Designing a nanobody against a bacterial DUF4242 domain-containing protein

How can a binder grip a surface made largely of loops, where nonpolar rings lie among charged side chains and exposed backbone? It must cover the greasy parts while finding partners for any polar groups it buries. That is the problem posed by this bacterial DUF4242 domain-containing protein. All structures and binding effects described here come from computation, and none has been measured.

Target sequence: MAKFLVVHPVGKELTLEKATPVAKAVKAGSAVDAYWVRSWYAREEGKLYCEWDGEDAESVRQVLTEAAPDFPTEGVYKIEMMFSSEDFR

Starting nanobody: QVQLAETGGGLVQPGGARTLSCAASESSLWFASMGWYRQAPGKPRELVAEITQDGDTNYGDSLKGRFTISRDNAANTVNLQMNNLAPEDTALYYCNAKVWKGATIRDYWGQGTQVTVSS

Residues are numbered sequentially along each chain, not by an antibody scheme. Substitutions are always in the nanobody, and each mutant is made from, and compared with, the best design so far.

1. What does changing glycine 102 to isoleucine in CDR3 do? Result: The substitution is predicted to be severely damaging. Gly102 makes backbone-to-backbone hydrogen bonds with the target's Pro69, Asp70 and Thr73, whereas the mutant has no reliable modelled placement. Such a close approach probably leaves little room for a side chain.

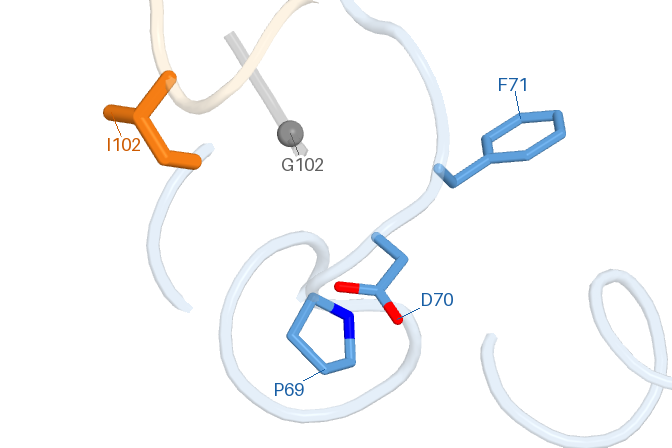
Glycine 102 to isoleucine near target Pro69, Asp70 and Phe71, with the old side chain gray, the new one orange and target residues blue. Here and below, any dashes link polar atoms that lie close in one sampled model; the text counts only contacts that most of the models share.

2. How does tryptophan 30 to glutamate fare together with tryptophan 100 to phenylalanine? Result: The pair is predicted to be very damaging. In CDR1, Trp30 lies against the target's Val10, Leu14, Lys18, Phe71 and Pro72, while Trp100 in CDR3 covers its Pro9 and Pro72. No convincing complex remains. A charge on this mostly nonpolar patch could be costly, but the substitutions cannot be judged separately.

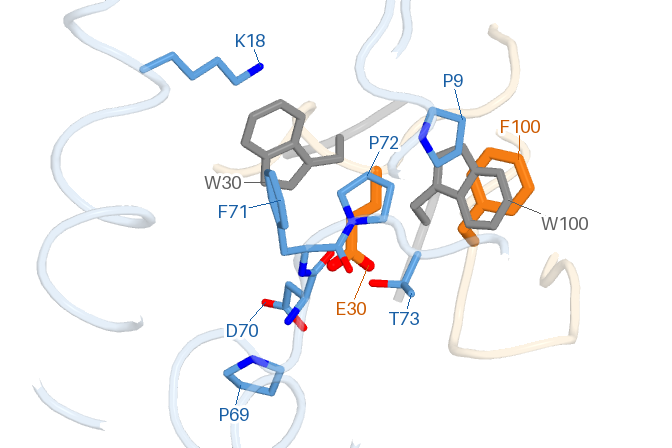
Tryptophan 30 to glutamate and tryptophan 100 to phenylalanine, with target Pro9, Phe71 and Pro72.

3. What follows from leucine 29 to tryptophan with glycine 102 to valine? Result: Heavy damage is predicted. Leu29 in CDR1 has a backbone hydrogen bond to the target's Lys18, but the mutant finds no dependable position. Valine branches like isoleucine and may suffice to explain this.

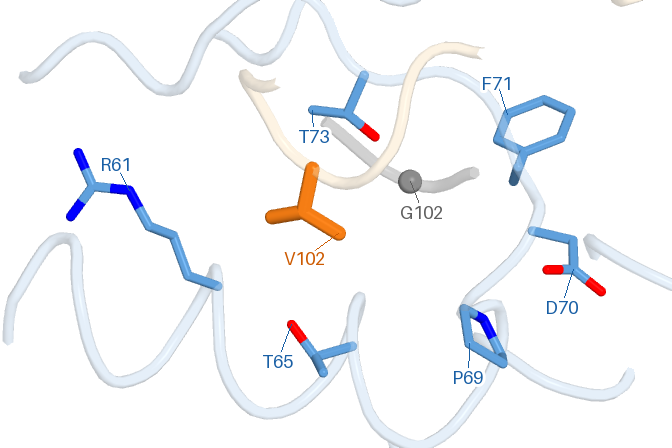
Glycine 102 to valine beside target Pro69, Asp70 and Thr73.

4. What about glycine 102 to arginine? Result: This is predicted to be strongly damaging. Arginine might in principle pair with the target's Asp70, but the backbone bonds of Gly102 give way to an uncertain arrangement. Opposite charge apparently cannot make up for bulk.

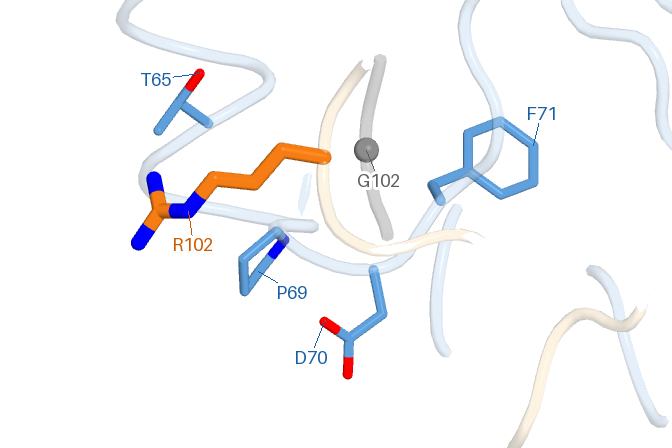
Glycine 102 to arginine beside target Thr65, Pro69 and Asp70.

5. How does tryptophan 30 to histidine perform? Result: On its own, it is predicted to be highly damaging, and the complex becomes ill defined. Histidine is aromatic but smaller and more polar, so it probably cannot replace the broad ring covering the target's Val10, Leu14, Phe71 and Pro72.

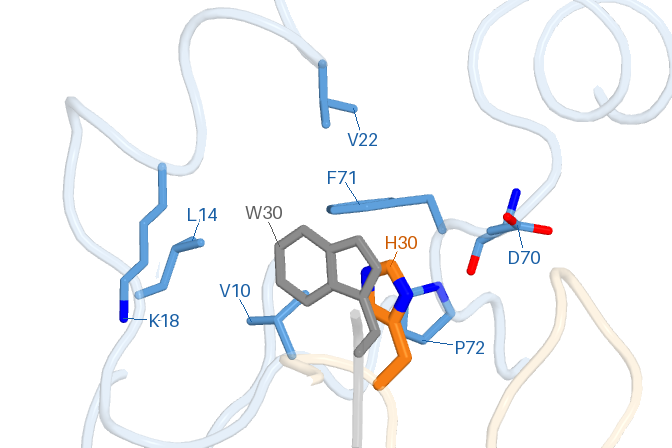
Tryptophan 30 to histidine among target Val10, Leu14, Phe71 and Pro72.

6. What is the effect of aspartate 54 to valine in CDR2? Result: It is predicted to be advantageous, and this mutant becomes the best design so far. Like aspartate, valine rests against the target's Lys12, and it adds a backbone hydrogen bond there. Nanobody Gln53, Asn73 and Trp100 gain contact with target Pro9, Glu13 and Glu74 respectively, while the Leu29 bond and a salt bridge from nanobody Lys101 to target Asp70 disappear. Valine may suit the hydrocarbon stem of lysine, and it removes a negative charge near the target's Glu44 and Glu45.

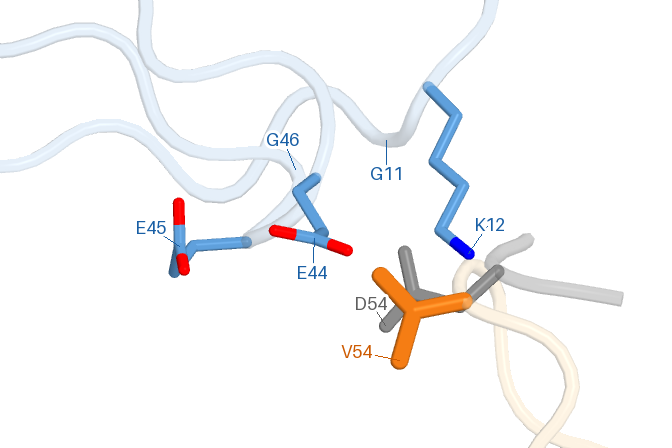
Aspartate 54 to valine near target Lys12, Glu44 and Glu45.

7. With Val54 carried forward, what do tryptophan 30 to aspartate and glycine 102 to proline do? Result: Together they are predicted to be severely damaging, leaving no credible docking. Aspartate offers little to the nonpolar patch under Trp30, and proline lacks the backbone NH that glycine can donate. Either could be responsible.

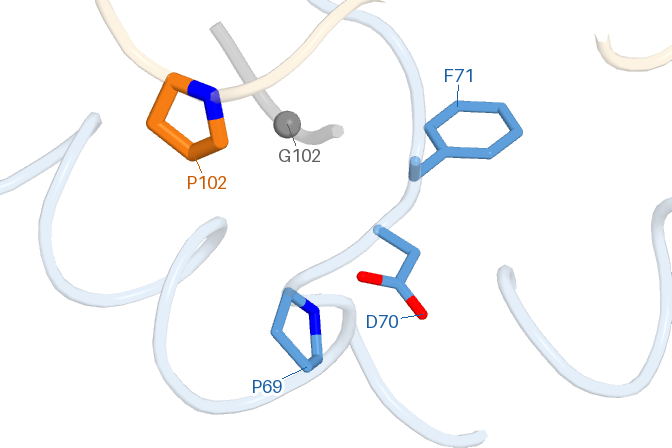
Glycine 102 to proline beside target Pro69, Asp70 and Phe71.

8. What happens with glutamine 53 to tyrosine in CDR2? Result: The substitution is predicted to be tolerated, with about the same standing, and Gln53 stays. Tyrosine gives up the hydrogen bond to the backbone of the target's Pro9, keeps contact with Pro9 and Gly11, and reaches Gly46. Extra surface seems to offset the lost bond.

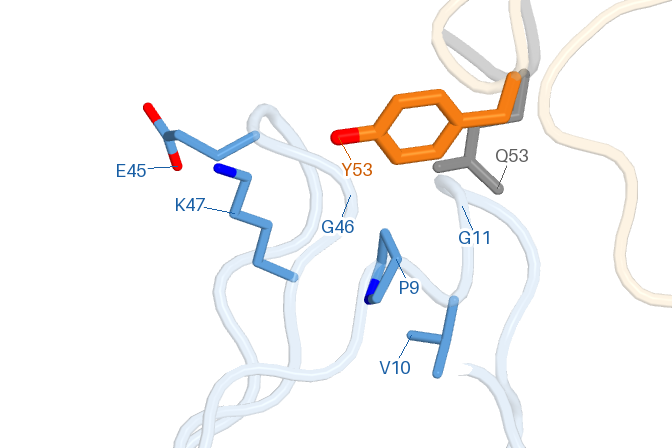
Glutamine 53 to tyrosine near target Pro9, Gly11 and Gly46.

9. And glycine 102 to tryptophan? Result: The prediction is again very damaging. Where glycine bonds to the target's backbone, the largest side chain yields no trustworthy fit, consistent with crowding.

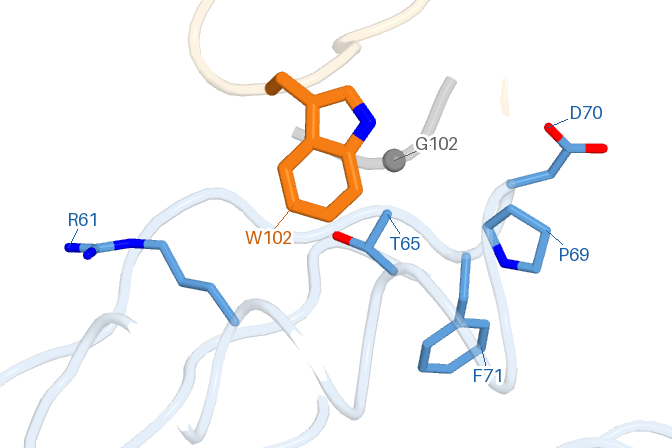
Glycine 102 to tryptophan near target Arg61, Thr65 and Pro69.

10. What comes of tryptophan 30 to glutamine plus tryptophan 100 to leucine? Result: This combination is predicted to be badly damaging, with no clear binding arrangement. Both tryptophans touch the target's Pro72, and Trp100 also meets Pro9 and Glu74. Flat aromatic faces suit proline rings, and neither replacement offers one, though their shares of the loss are unknown.

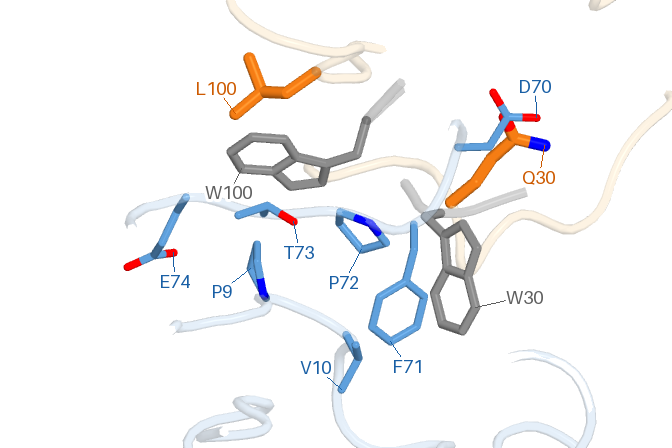
Tryptophan 30 to glutamine and tryptophan 100 to leucine, with target Pro9, Val10 and Pro72.

11. How do tryptophan 100 to asparagine and glycine 102 to methionine fare? Result: They are predicted to be strongly damaging, and the nanobody has no settled placement. Asparagine is small and polar for covering the target's prolines, while even flexible methionine may crowd the backbone pairing.

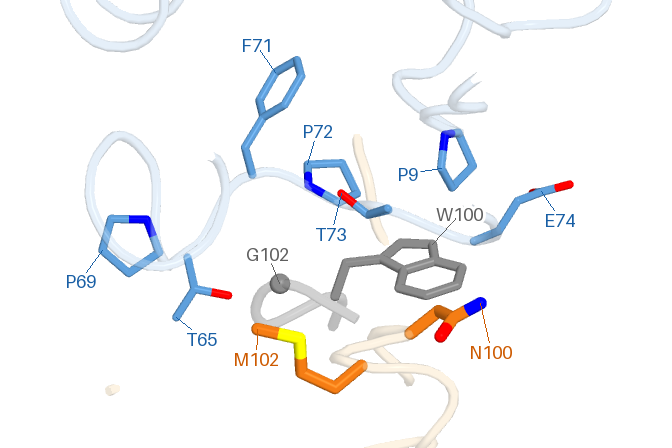
Tryptophan 100 to asparagine and glycine 102 to methionine, with target Pro9, Pro69 and Pro72.

12. What about glycine 102 to tyrosine with alanine 103 to serine? Result: A large damaging effect is predicted, and the model gives no reliable complex. Ala103 only grazes the target's Thr73, so the ring replacing Gly102 is the likelier cause.

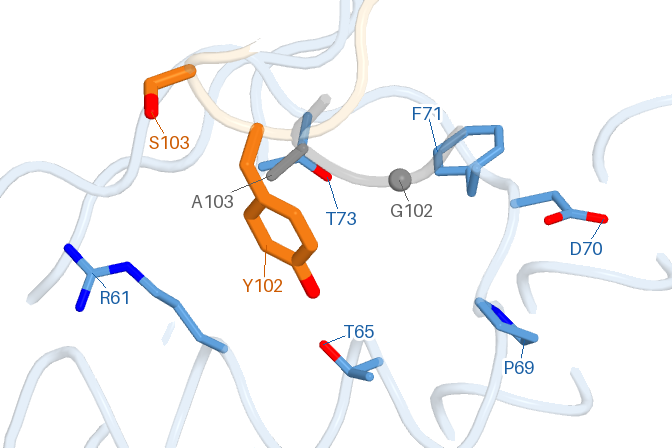
Glycine 102 to tyrosine and alanine 103 to serine, with target Arg61, Asp70 and Thr73.

13. What does valine 54 to alanine do alongside glycine 102 to isoleucine? Result: The pair is predicted to be severely damaging, without a dependable fit. Alanine offers the target's Lys12 less surface, but Ile102 alone is similarly disruptive in mutant 1, so little is learned about position 54.

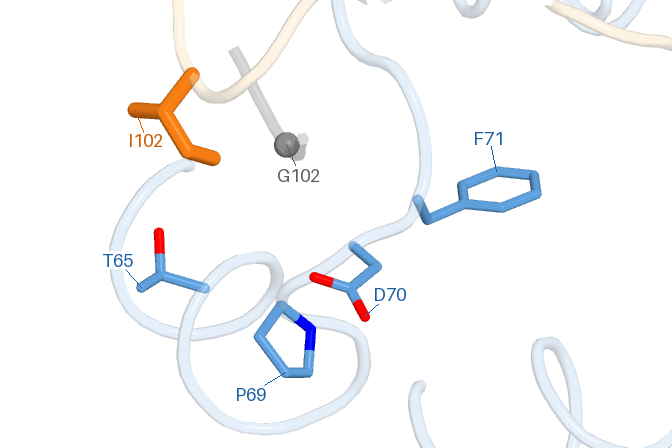
Glycine 102 to isoleucine beside target Thr65, Pro69 and Asp70.

14. How does valine 54 to tyrosine compare? Result: It is predicted to be damaging, though less drastically. The backbone bond to the target's Lys12 survives, but the ring lies against Glu45 and Gly46 instead of the lysine. Nanobody Leu29 regains its bond to target Lys18, while Trp100 loses target Glu74. Compact valine seems the better match for Lys12.

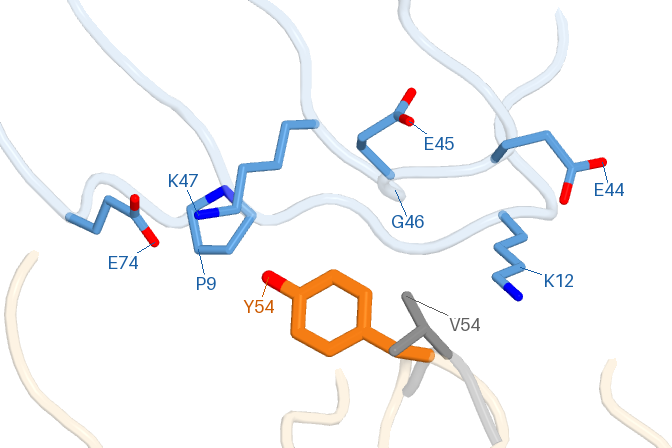
Valine 54 to tyrosine near target Lys12, Glu45 and Gly46.

15. What follows from glycine 55 to aspartate with alanine 103 to glutamate? Result: The pair is predicted to be advantageous and becomes the best design so far. In CDR2, Asp55 brushes the target's Lys12, where glycine has no steady contact. In CDR3, Glu103 goes beyond alanine's light touch, resting on the target's Thr73 and Arg61 and forming a salt bridge with that arginine. Gly102 loses its bond to target Pro69. The new charge pair plausibly drives the gain, but neither substitution is tested alone.

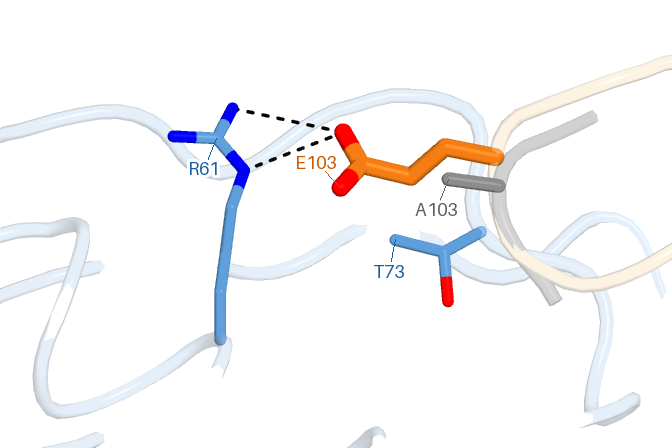
Alanine 103 to glutamate beside target Arg61 and Thr73.

16. With both carried forward, what do aspartate 55 to glutamate and glycine 102 to alanine do? Result: They are predicted to be highly damaging, leaving the placement unresolved. Asp55 hardly engages the target, whereas Gly102 still bonds to its Asp70 and Thr73, suggesting that even a methyl group there is too much.

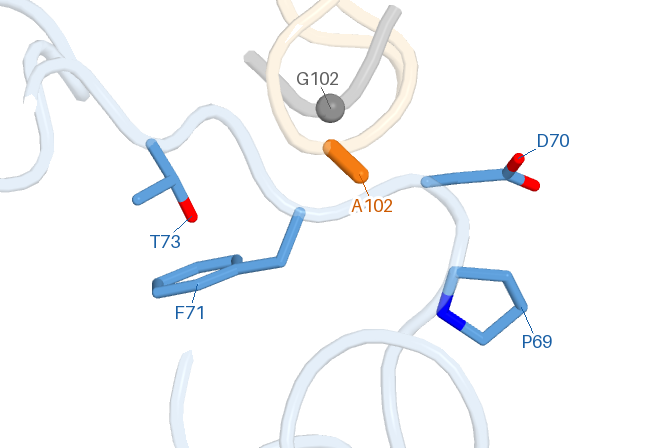
Glycine 102 to alanine beside target Pro69, Asp70 and Thr73.

17. What about tryptophan 30 to leucine with glycine 102 to tyrosine? Result: Severe damage is predicted, with no convincing complex. Leucine is nonpolar but offers less surface for the target's Val10, Phe71 and Pro72. Since tyrosine probably disrupts the backbone pairing anyway, leucine's own effect is unknown.

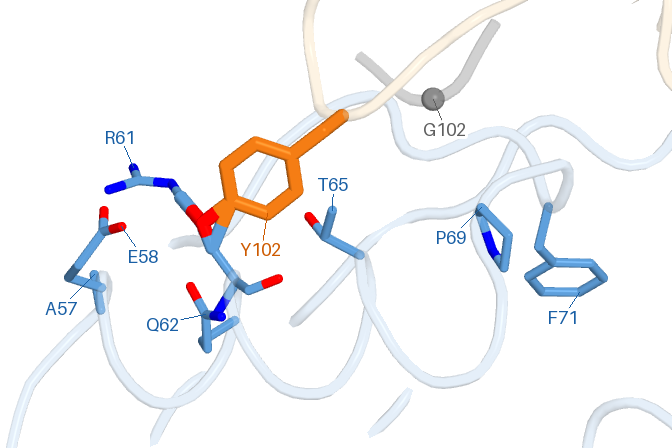
Glycine 102 to tyrosine near target Arg61, Thr65 and Pro69.

18. What is the effect of glycine 102 to serine? Result: It is predicted to be very damaging. The nanobody shifts, and serine merely skims the target's Thr65 and Thr73 without the backbone bonds. Trp30 leaves target Phe71 and Pro72 for Lys18, nanobody Phe31 moves onto target Val10 and Pro72, and Gln53 stops resting on target Pro9. Even a small side chain rearranges the modelled interface, perhaps through crowding or by restricting backbone shape.

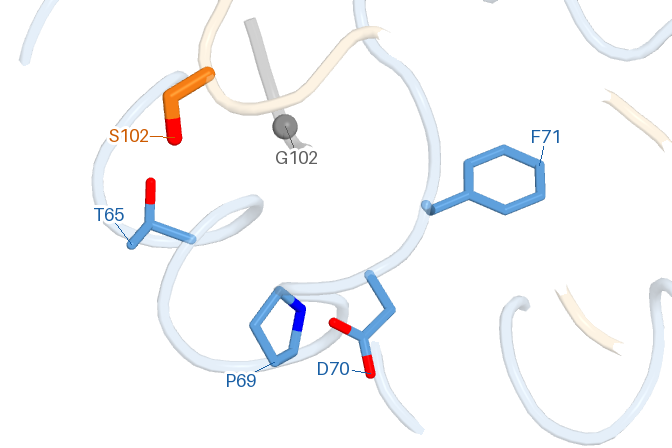
Glycine 102 to serine near target Thr65, Pro69 and Asp70.

19. How does lysine 101 to leucine in CDR3 fare? Result: This is predicted to be strongly damaging, and no reliable docking remains. In the best design so far, Lys101 again forms a salt bridge with the target's Asp70, which leucine cannot make. Mutant 6 improves without that bridge, however, so its loss may not be the whole explanation.

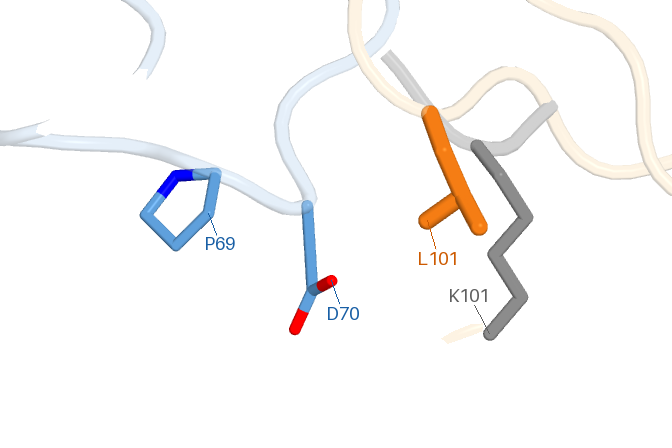
Lysine 101 to leucine beside target Pro69 and Asp70.

The overall best is mutant 15, carrying Val54, Asp55 and Glu103. It is predicted to be far better than the starting nanobody, with a confidently modelled interface.

Final nanobody: QVQLAETGGGLVQPGGARTLSCAASESSLWFASMGWYRQAPGKPRELVAEITQVDDTNYGDSLKGRFTISRDNAANTVNLQMNNLAPEDTALYYCNAKVWKGETIRDYWGQGTQVTVSS

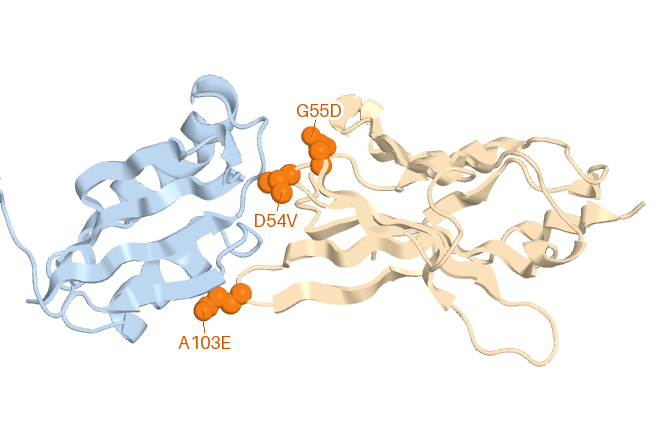
The whole final complex, with the target pale blue, the nanobody pale orange and side chains that differ from the start as orange spheres.

What does this target want from a binder? The predictions favor glycine at nanobody position 102, bonding to the backbone of the target's Asp70 and Thr73, flanked by Lys101 for target Asp70 and Glu103 for target Arg61. They favor tryptophan at 30 over the target's Val10, Phe71 and Pro72. Trp100, covering target Pro9 and Pro72 through Glu74, also looks worth keeping, although it is never changed alone.

In CDR2, they favor compact, nonpolar valine at 54 against the target's Lys12 and accept glutamine or tyrosine at 53, while Asp55 has no established role of its own. Framework Asn73 adds a hydrogen bond to target Glu13. The predictions argue against any side chain at 102, a smaller, more polar residue at 30, leucine at 101 and a bulky ring at 54.